# Binder mutations against a Methanosarcinales toxin-antitoxin repressor

The target is the cytotoxic translational repressor of a toxin-antitoxin stability system from Methanosarcinales.

Target sequence: MSYDVLIERNAIREIKKFPKHDIQRIKETLKKLPDFPTGLDVKKLAGTRNIYRVRAGDYRILVELEINTLKVFSVIHRKQAYK

Starting binder: QAERERLARLARRARRAFLRAFEVSRSFSDILDLVNYIKKHGSEDVRRIARKIKKKIRRLKNGGLSEEEREELIEDIEDYLMLLIYLIAYRERQ

The predicted pose of the binder on its target:
Amino acid sequence: MSYDVLIERNAIREIKKFPKHDIQRIKETLKKLPDFPTGLDVKKLAGTRNIYRVRAGDYRILVELEINTLKVFSVIHRKQAYK
Amino acid sequence: QAERERLARLARRARRAFLRAFEVSRSFSDILDLVNYIKKHGSEDVRRIARKIKKKIRRLKNGGLSEEEREELIEDIEDYLMLLIYLIAYRERQ
């Protein structure tokens, strides 16, 4: 079973601000999401909402798993948090 | 509405304070203050995440972790803080 992937407006806004090479790497990870969690570095967050973190190099992708939809709601660069 | 915006601002401050604490030896008091405030005023999902963050910070402060275990715990706390900020600032407006 594969998931429909929805990328929320906030996540799109965040991705657009990253360097071009990093955007491409993020896109490669996003292309694997329909087969979530296969082939992904995944960690489950919060037990009452099916929220997961997917690692893409130095980037963290937050997703919420719904019945047939994987919703990407945030993408951030871990090291940028020191700014 | 105003309360949620204040809480989101505090959560972002707590995240910055947490990250700064690893550059210098410092207390995690700002994060614990945020967690206590959230326990009184947050939704159940938000409070649950805050409790997980508090427990993990206490584990980090107690020591006894390998360098690898410590780094994993730090990353875990960062991930939960990201989620907390999202829930407070963006998700609960909808």
């Amino acid at each position: 079973m594969s998931y429909d992937v929805l990328i929320e407006r906030n996540a799109i806004r965040e991705i657009k601000k990253f360097p071009k090479h990093d955007i491409q790497r993020i896109k490669e990870t996003l292309k694997k999401l329909p087969d979530f969690p296969t082939g992904l570095d995944v960690k489950k967050l919060a037990g009452t909402r099916n929220i997961y973190r997917v690692r893409a190099g130095d980037y963290r992708i937050l997703v919420e798993l719904e019945i047939n939809t994987l919703k990407v709601f945030s993408v951030i660069h871990r090291k940028q948090a020191y700014k | 509405q105003a309360e949620r915006e204040r809480l989101a601002r505090l959560a972002r401050r707590a995240r910055r304070a947490f990250l700064r604490a690893f550059e210098v030896s410092r207390s995690f008091s700002d994060i614990l203050d945020l967690v206590n405030y959230i326990k009184k005023h947050g939704s159940e999902d938000v409070r649950r995440i805050a409790r997980k963050i508090k427990k993990k910070i206490r584990r980090l402060k107690n020591g006894g972790l390998s360098e690898e275990e410590r780094e994993e715990l730090i990353e875990d706390i960062e991930d939960y803080l990201m989620l907390l900020i999202y829930l407070i600032a963006y998700r609960e407006r909808q």

All structures and effects described here are predictions and may not reflect real binding.

## Candidate 1

The binder receives R58->E in helix 3, where R58 has no stable target contact, and E75->L in helix 4, where E75 forms salt bridges with target R55 and R78. The predicted outcome is a gain in binding, and both mutations are kept. The pose shifts, and L75 lies against target R60 and R78, while E58 makes no lasting contact. Leucine may suit the aliphatic stems of these arginines, although neither mutation is tested alone.

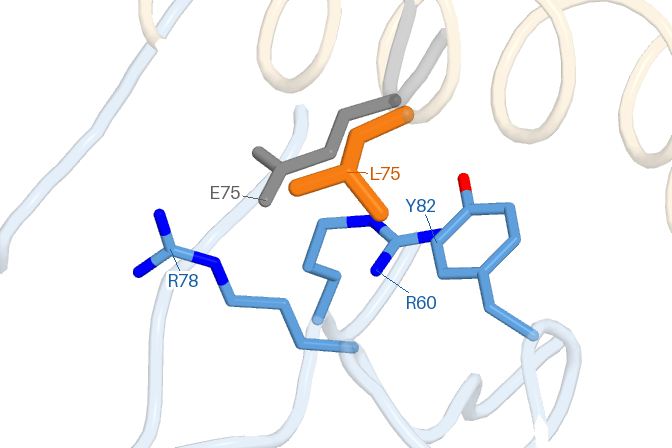
E75->L near target R60 and R78, with the old binder overlaid on the new pose, the old side chain gray, the new one orange and target residues blue. Here and below, any dashes link polar atoms that lie close in one sampled model; some don't hold up in repeat predictions, and the text doesn't count them.

## Candidate 2

E78->R and L83->A alter helix 4, where E78 pairs with target R60 and touches I76, and L83 contacts target I51 and F73. In the model, the pair appears to boost binding, and it is carried forward. Binder R78 still touches I76 and hydrogen-bonds to the backbone of target H77 and R78, which may outweigh its closeness to the like-charged R60. A83 retains I51, and binder L87 now reaches that residue too.

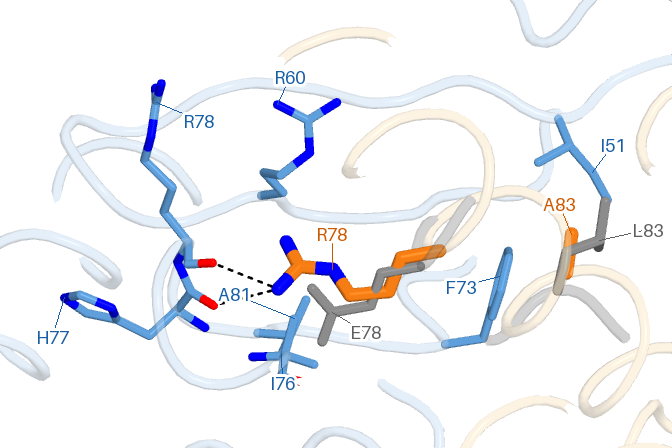
E78->R and L83->A near target I51, R60, I76, H77 and R78.

## Candidate 3

D76->Y, R78->K and M82->V all fall in helix 4. D76 grazes target K43 and R60, binder R78 holds the target backbone, and M82 rests on target L62. The mutations render the binder less potent in the prediction and are dropped. Y76 hydrogen-bonds to K43 and V82 adds target I76, but K78 trades the earlier backbone bonds for a bond to target Q80. Lysine may be a poor substitute for arginine's branched hydrogen-bond donor group.

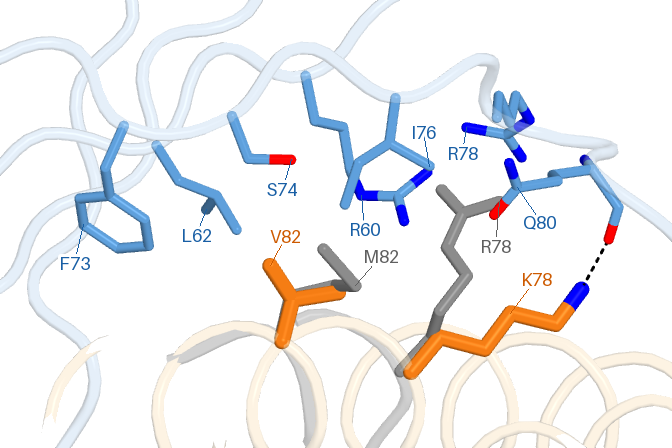
R78->K and M82->V near target L62, I76, R78 and Q80.

## Candidate 4

This candidate combines R20->A (helix 1), I49->V (helix 3) and D79->I (helix 4). R20 has no stable contact, I49 touches target T48, and D79 pairs with target R60 beside L62. The computed outcome is stronger binding, making this the best design so far. I79 packs against target L45, R60 and L62, a largely nonpolar surface that plausibly prefers a hydrocarbon to a carboxylate. A20 and V49 only brush the target, while binder L19 and R78 gain contact with target Q80. The credit cannot be apportioned.

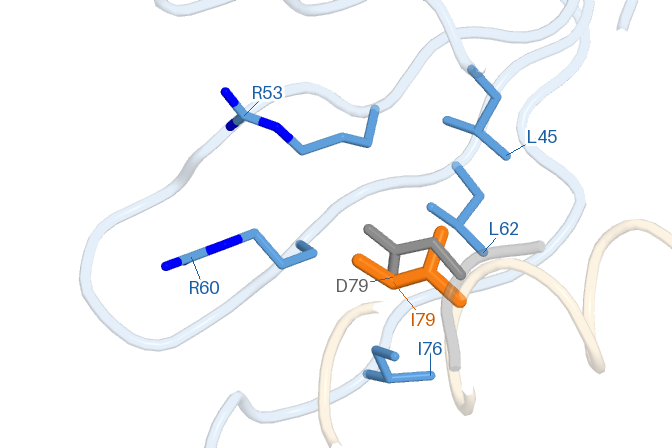
D79->I near target L45, R60 and L62.

## Candidate 5

The mutations are D45->W (helix 3), R78->E and I79->M. D45 grazes target R49, binder R78 contacts target I76 through R78 and Q80, and I79 covers the patch around target L62. Together they appear to compromise modelled binding and are discarded. W45 lies along target G47 to R49, and M79 swaps L45 for target R53 and I76. E78 touches only I76, and binder L19 leaves Q80. Glutamate cannot donate arginine's hydrogen bonds, which may explain the decline.

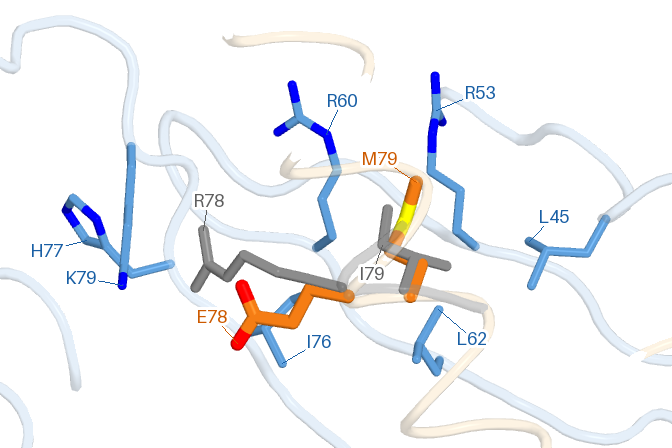
I79->M and R78->E near target R53, L62, I76 and H77.

## Candidate 6

A21->H changes a helix 1 residue with no stable contact, and K52->Q a helix 3 residue resting on target A46. The pair leaves predicted potency about level with the best design so far and is not kept. H21 remains uninvolved and Q52 still meets A46, so this contact seems not to need a charge.

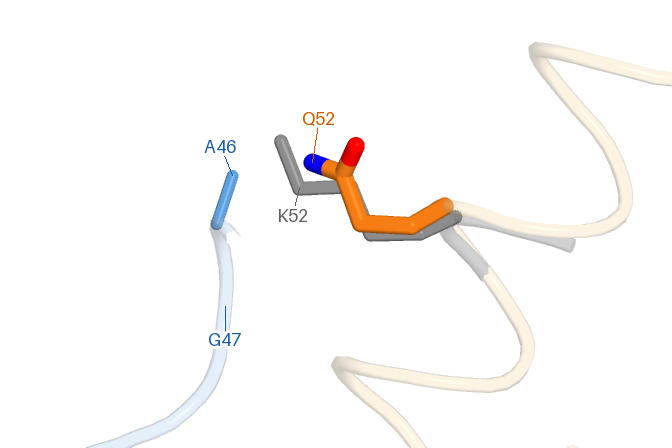
K52->Q near target A46 and G47.

## Candidate 7

L19->S accompanies K52->Q. Binder L19 packs against target Q80 with a backbone hydrogen bond, and K52 touches target A46. The predicted outcome is no real change in binding, and neither is adopted. Q52 preserves its contact, whereas S19 loses Q80, suggesting that this helix 1 interaction is dispensable.

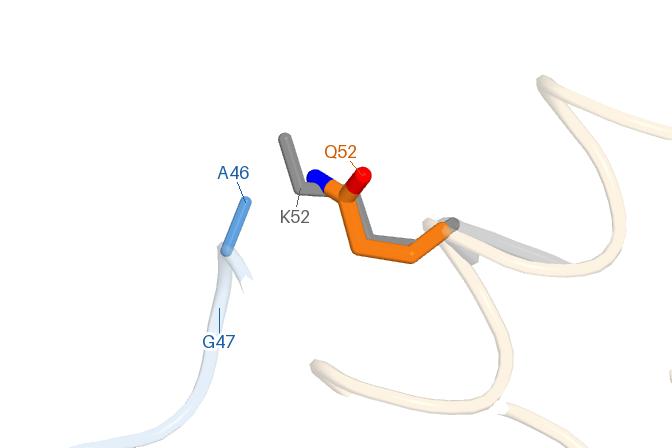
K52->Q beside target A46 and G47.

## Candidate 8

K52->R, I79->V and Y90->A replace the lysine on target A46, the isoleucine on target L45, R60 and L62, and a helix 4 tyrosine without stable contacts. The set appears neutral in the model and is left behind. R52 hydrogen-bonds to the A46 backbone, V79 contacts target L45, R53 and L62, and A90 stays free. Binder R91 loses its salt bridge to target E64. A smaller nonpolar residue seems adequate at position 79.

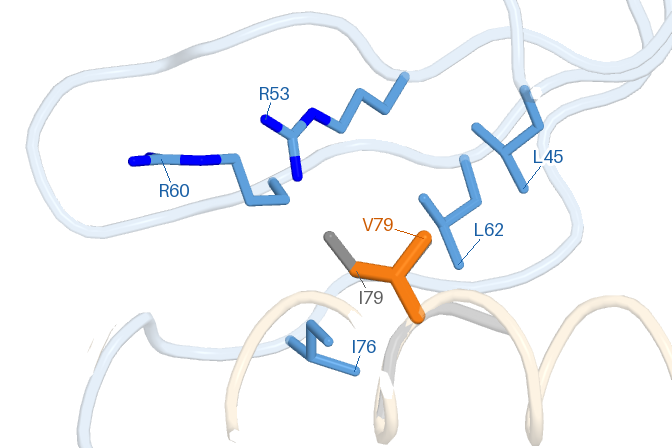
I79->V near target L45, R53 and L62.

## Candidate 9

R16->E alters a helix 1 residue lacking stable contacts, and M82->K one that now only skims target residues including E14, L62 and I76. The resulting binder is predicted to be neither more nor less potent and is not retained. E16 remains free, while K82 pairs with target E14 and packs on L62 and I76. The cost of desolvating the charges may cancel the benefit.

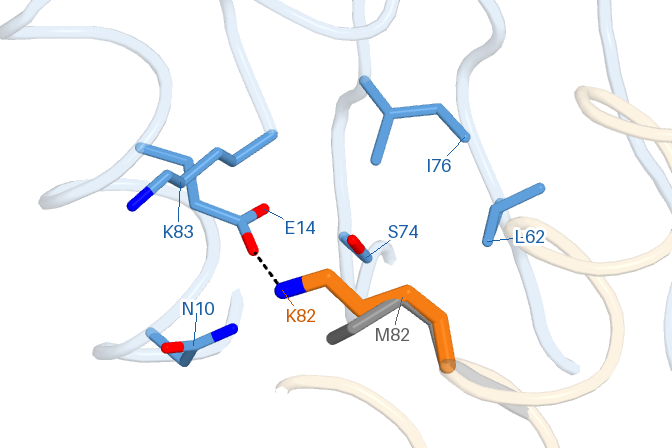
M82->K near target E14, L62 and I76.

## Candidate 10

R48->H and K52->M alter helix 3, where R48 grazes target G47 and K52 touches target A46. The computed outcome is essentially unchanged binding, so both are dropped. H48 settles on G47 and M52 on A46. These small loop residues probably offer too little surface to discriminate among side chains.

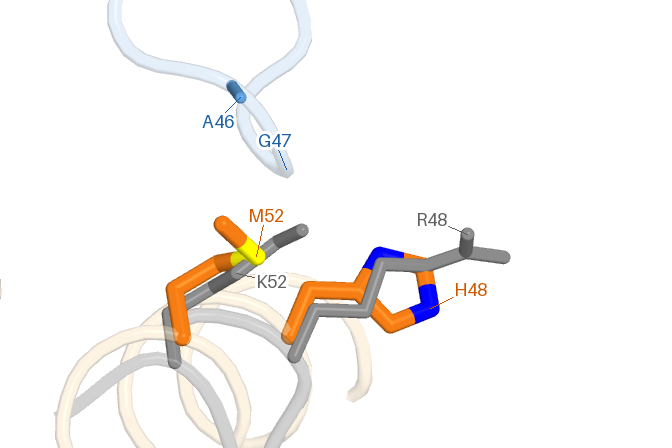
K52->M and R48->H near target A46 and G47.

## Candidate 11

A20->D is paired with Y86->F in helix 4. A20 brushes target Q80, while Y86 hydrogen-bonds to target E64 and packs against it and F73. The predicted effect appears neutral, and the pair is set aside. D20 makes no stable contact. F86 lacks the hydroxyl but contacts target I51, E64, K71 and F73, so broader ring packing may offset the missing bond.

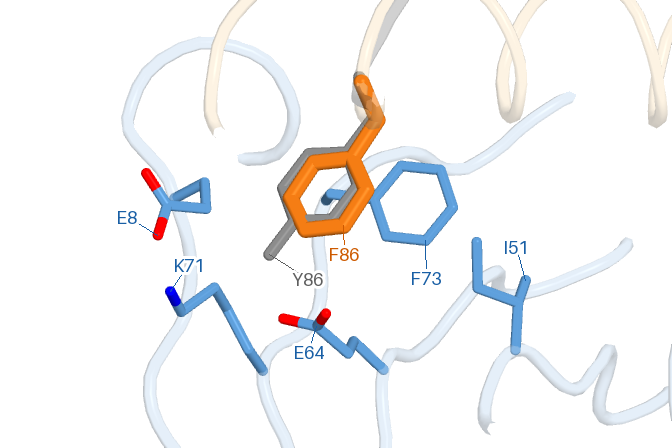
Y86->F near target I51, E64, K71 and F73.

## Candidate 12

V49->T and M82->H replace residues in light contact, V49 with target G47 and T48, and M82 with the surface around target L62 and S74. They leave modelled potency much the same and are not kept. T49 skims T48, while H82 hydrogen-bonds to S74 and packs on target L62 and I76. The added contacts bring no evident benefit.

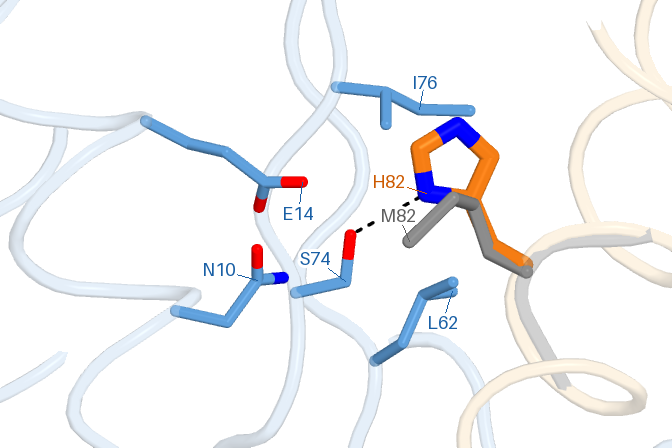
M82->H near target L62, S74 and I76.

## Candidate 13

R78->E and Y86->F remove the binder's hydrogen-bond donors to the target H77 and R78 backbone and to target E64, respectively. The predicted outcome is a large loss of binding, and the pair is discarded. F86 contacts target E64, K71 and F73, E78 retains only target I76, and binder L19 again leaves target Q80. Since Y86->F is tolerated in candidate 11 and candidate 5 also declines with R78->E, losing the arginine is the likelier cause.

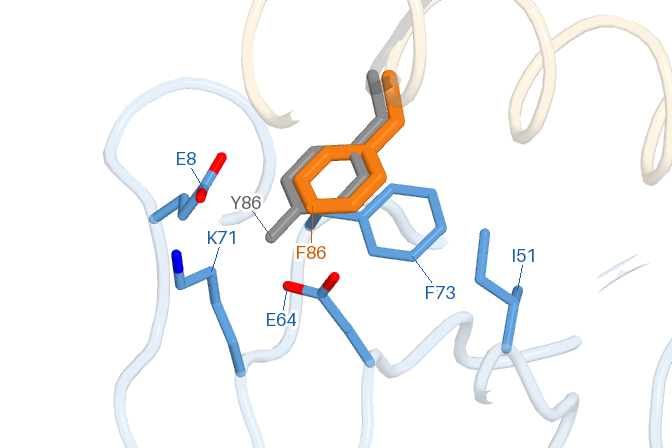
Y86->F near target E64, K71 and F73.

## Candidate 14

D45->N alters a residue grazing target R49, and Y80->H a helix 4 residue that packs on target L45 and hydrogen-bonds to the A46 backbone. In the model the pair appears neutral, and it is not adopted. N45 skims target G47, and H80 reproduces the tyrosine's interactions, suggesting that either polar ring serves.

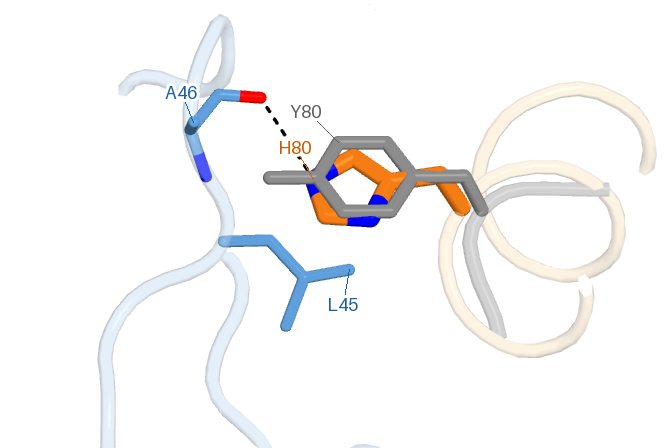
Y80->H near target L45 and A46.

## Candidate 15

E71->D and I79->M alter helix 4, where E71 pairs with target K79 and I79 contacts target L45, R60 and L62. They render the binder no more or less potent in the prediction and are dropped. The shorter D71 loses the salt bridge, and M79 exchanges L45 for target R53. The bridge seems expendable, and methionine seems an acceptable cover for the patch.

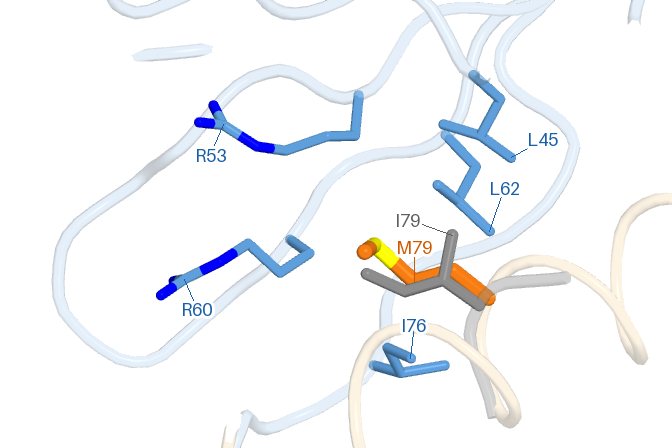
I79->M near target R53, R60 and L62.

## Candidate 16

The mutations are E23->D (helix 1), M82->L and R91->F (helix 4). E23 grazes target Q80, M82 is loosely engaged, and R91 pairs with target E64 near the like-charged R49. The computed outcome is little change in binding, and none is kept. The pose shifts, L82 packs on target L62 and I76, and D23 and F91 lack stable contacts. Binder L19 and R78 both release Q80, which therefore seems secondary.

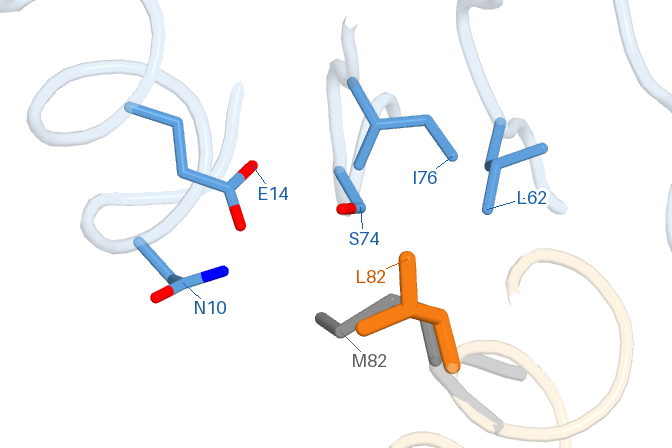
M82->L near target L62 and I76.

## Candidate 17

A20->V and Y86->H replace the alanine brushing target Q80 and the tyrosine on target E64 and F73. The pair appears neutral for predicted binding and is not retained. V20 has no stable contact, while H86 hydrogen-bonds to E64 and packs on F73, apparently standing in for tyrosine.

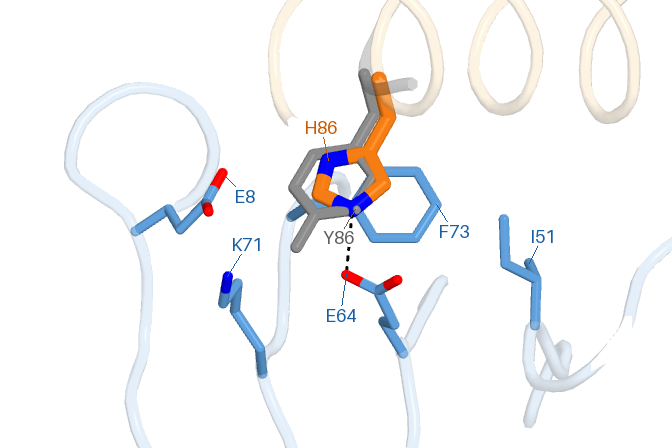
Y86->H near target E64 and F73.

## Final design and target preferences

Candidate 4 is the best overall, with a confidently modelled interface and far better predicted binding than the start. It carries R20->A, I49->V, R58->E, E75->L, E78->R, D79->I and L83->A.

Final binder: QAERERLARLARRARRAFLAAFEVSRSFSDILDLVNYIKKHGSEDVRRVARKIKKKIERLKNGGLSEEEREELILDIRIYLMALIYLIAYRERQ

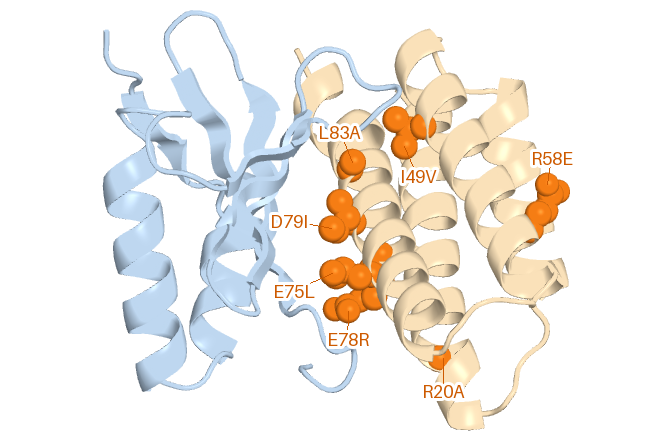
The final complex, with the target pale blue, the binder pale orange and the mutated side chains as orange spheres.

The predictions favor an interface carried by binder helix 4, with nonpolar side chains replacing several starting acids despite the target's nearby arginines. They favor leucine at 75 against target R60 and R78, and isoleucine, valine or methionine at 79 over target L62. Binder A83 and L87 cover target I51. Tyrosine or histidine suits position 80 beside target L45 and A46, and tyrosine, phenylalanine or histidine suits position 86 on target F73.

The clearest predicted preference is for arginine at binder position 78, donating hydrogen bonds to the backbone of target H77 and R78. Glutamate and lysine there are best avoided, although each is tested only alongside other mutations. Added contacts from position 82 or helix 3 bring no evident gain, and the salt bridges from binder E71 and R91 appear optional.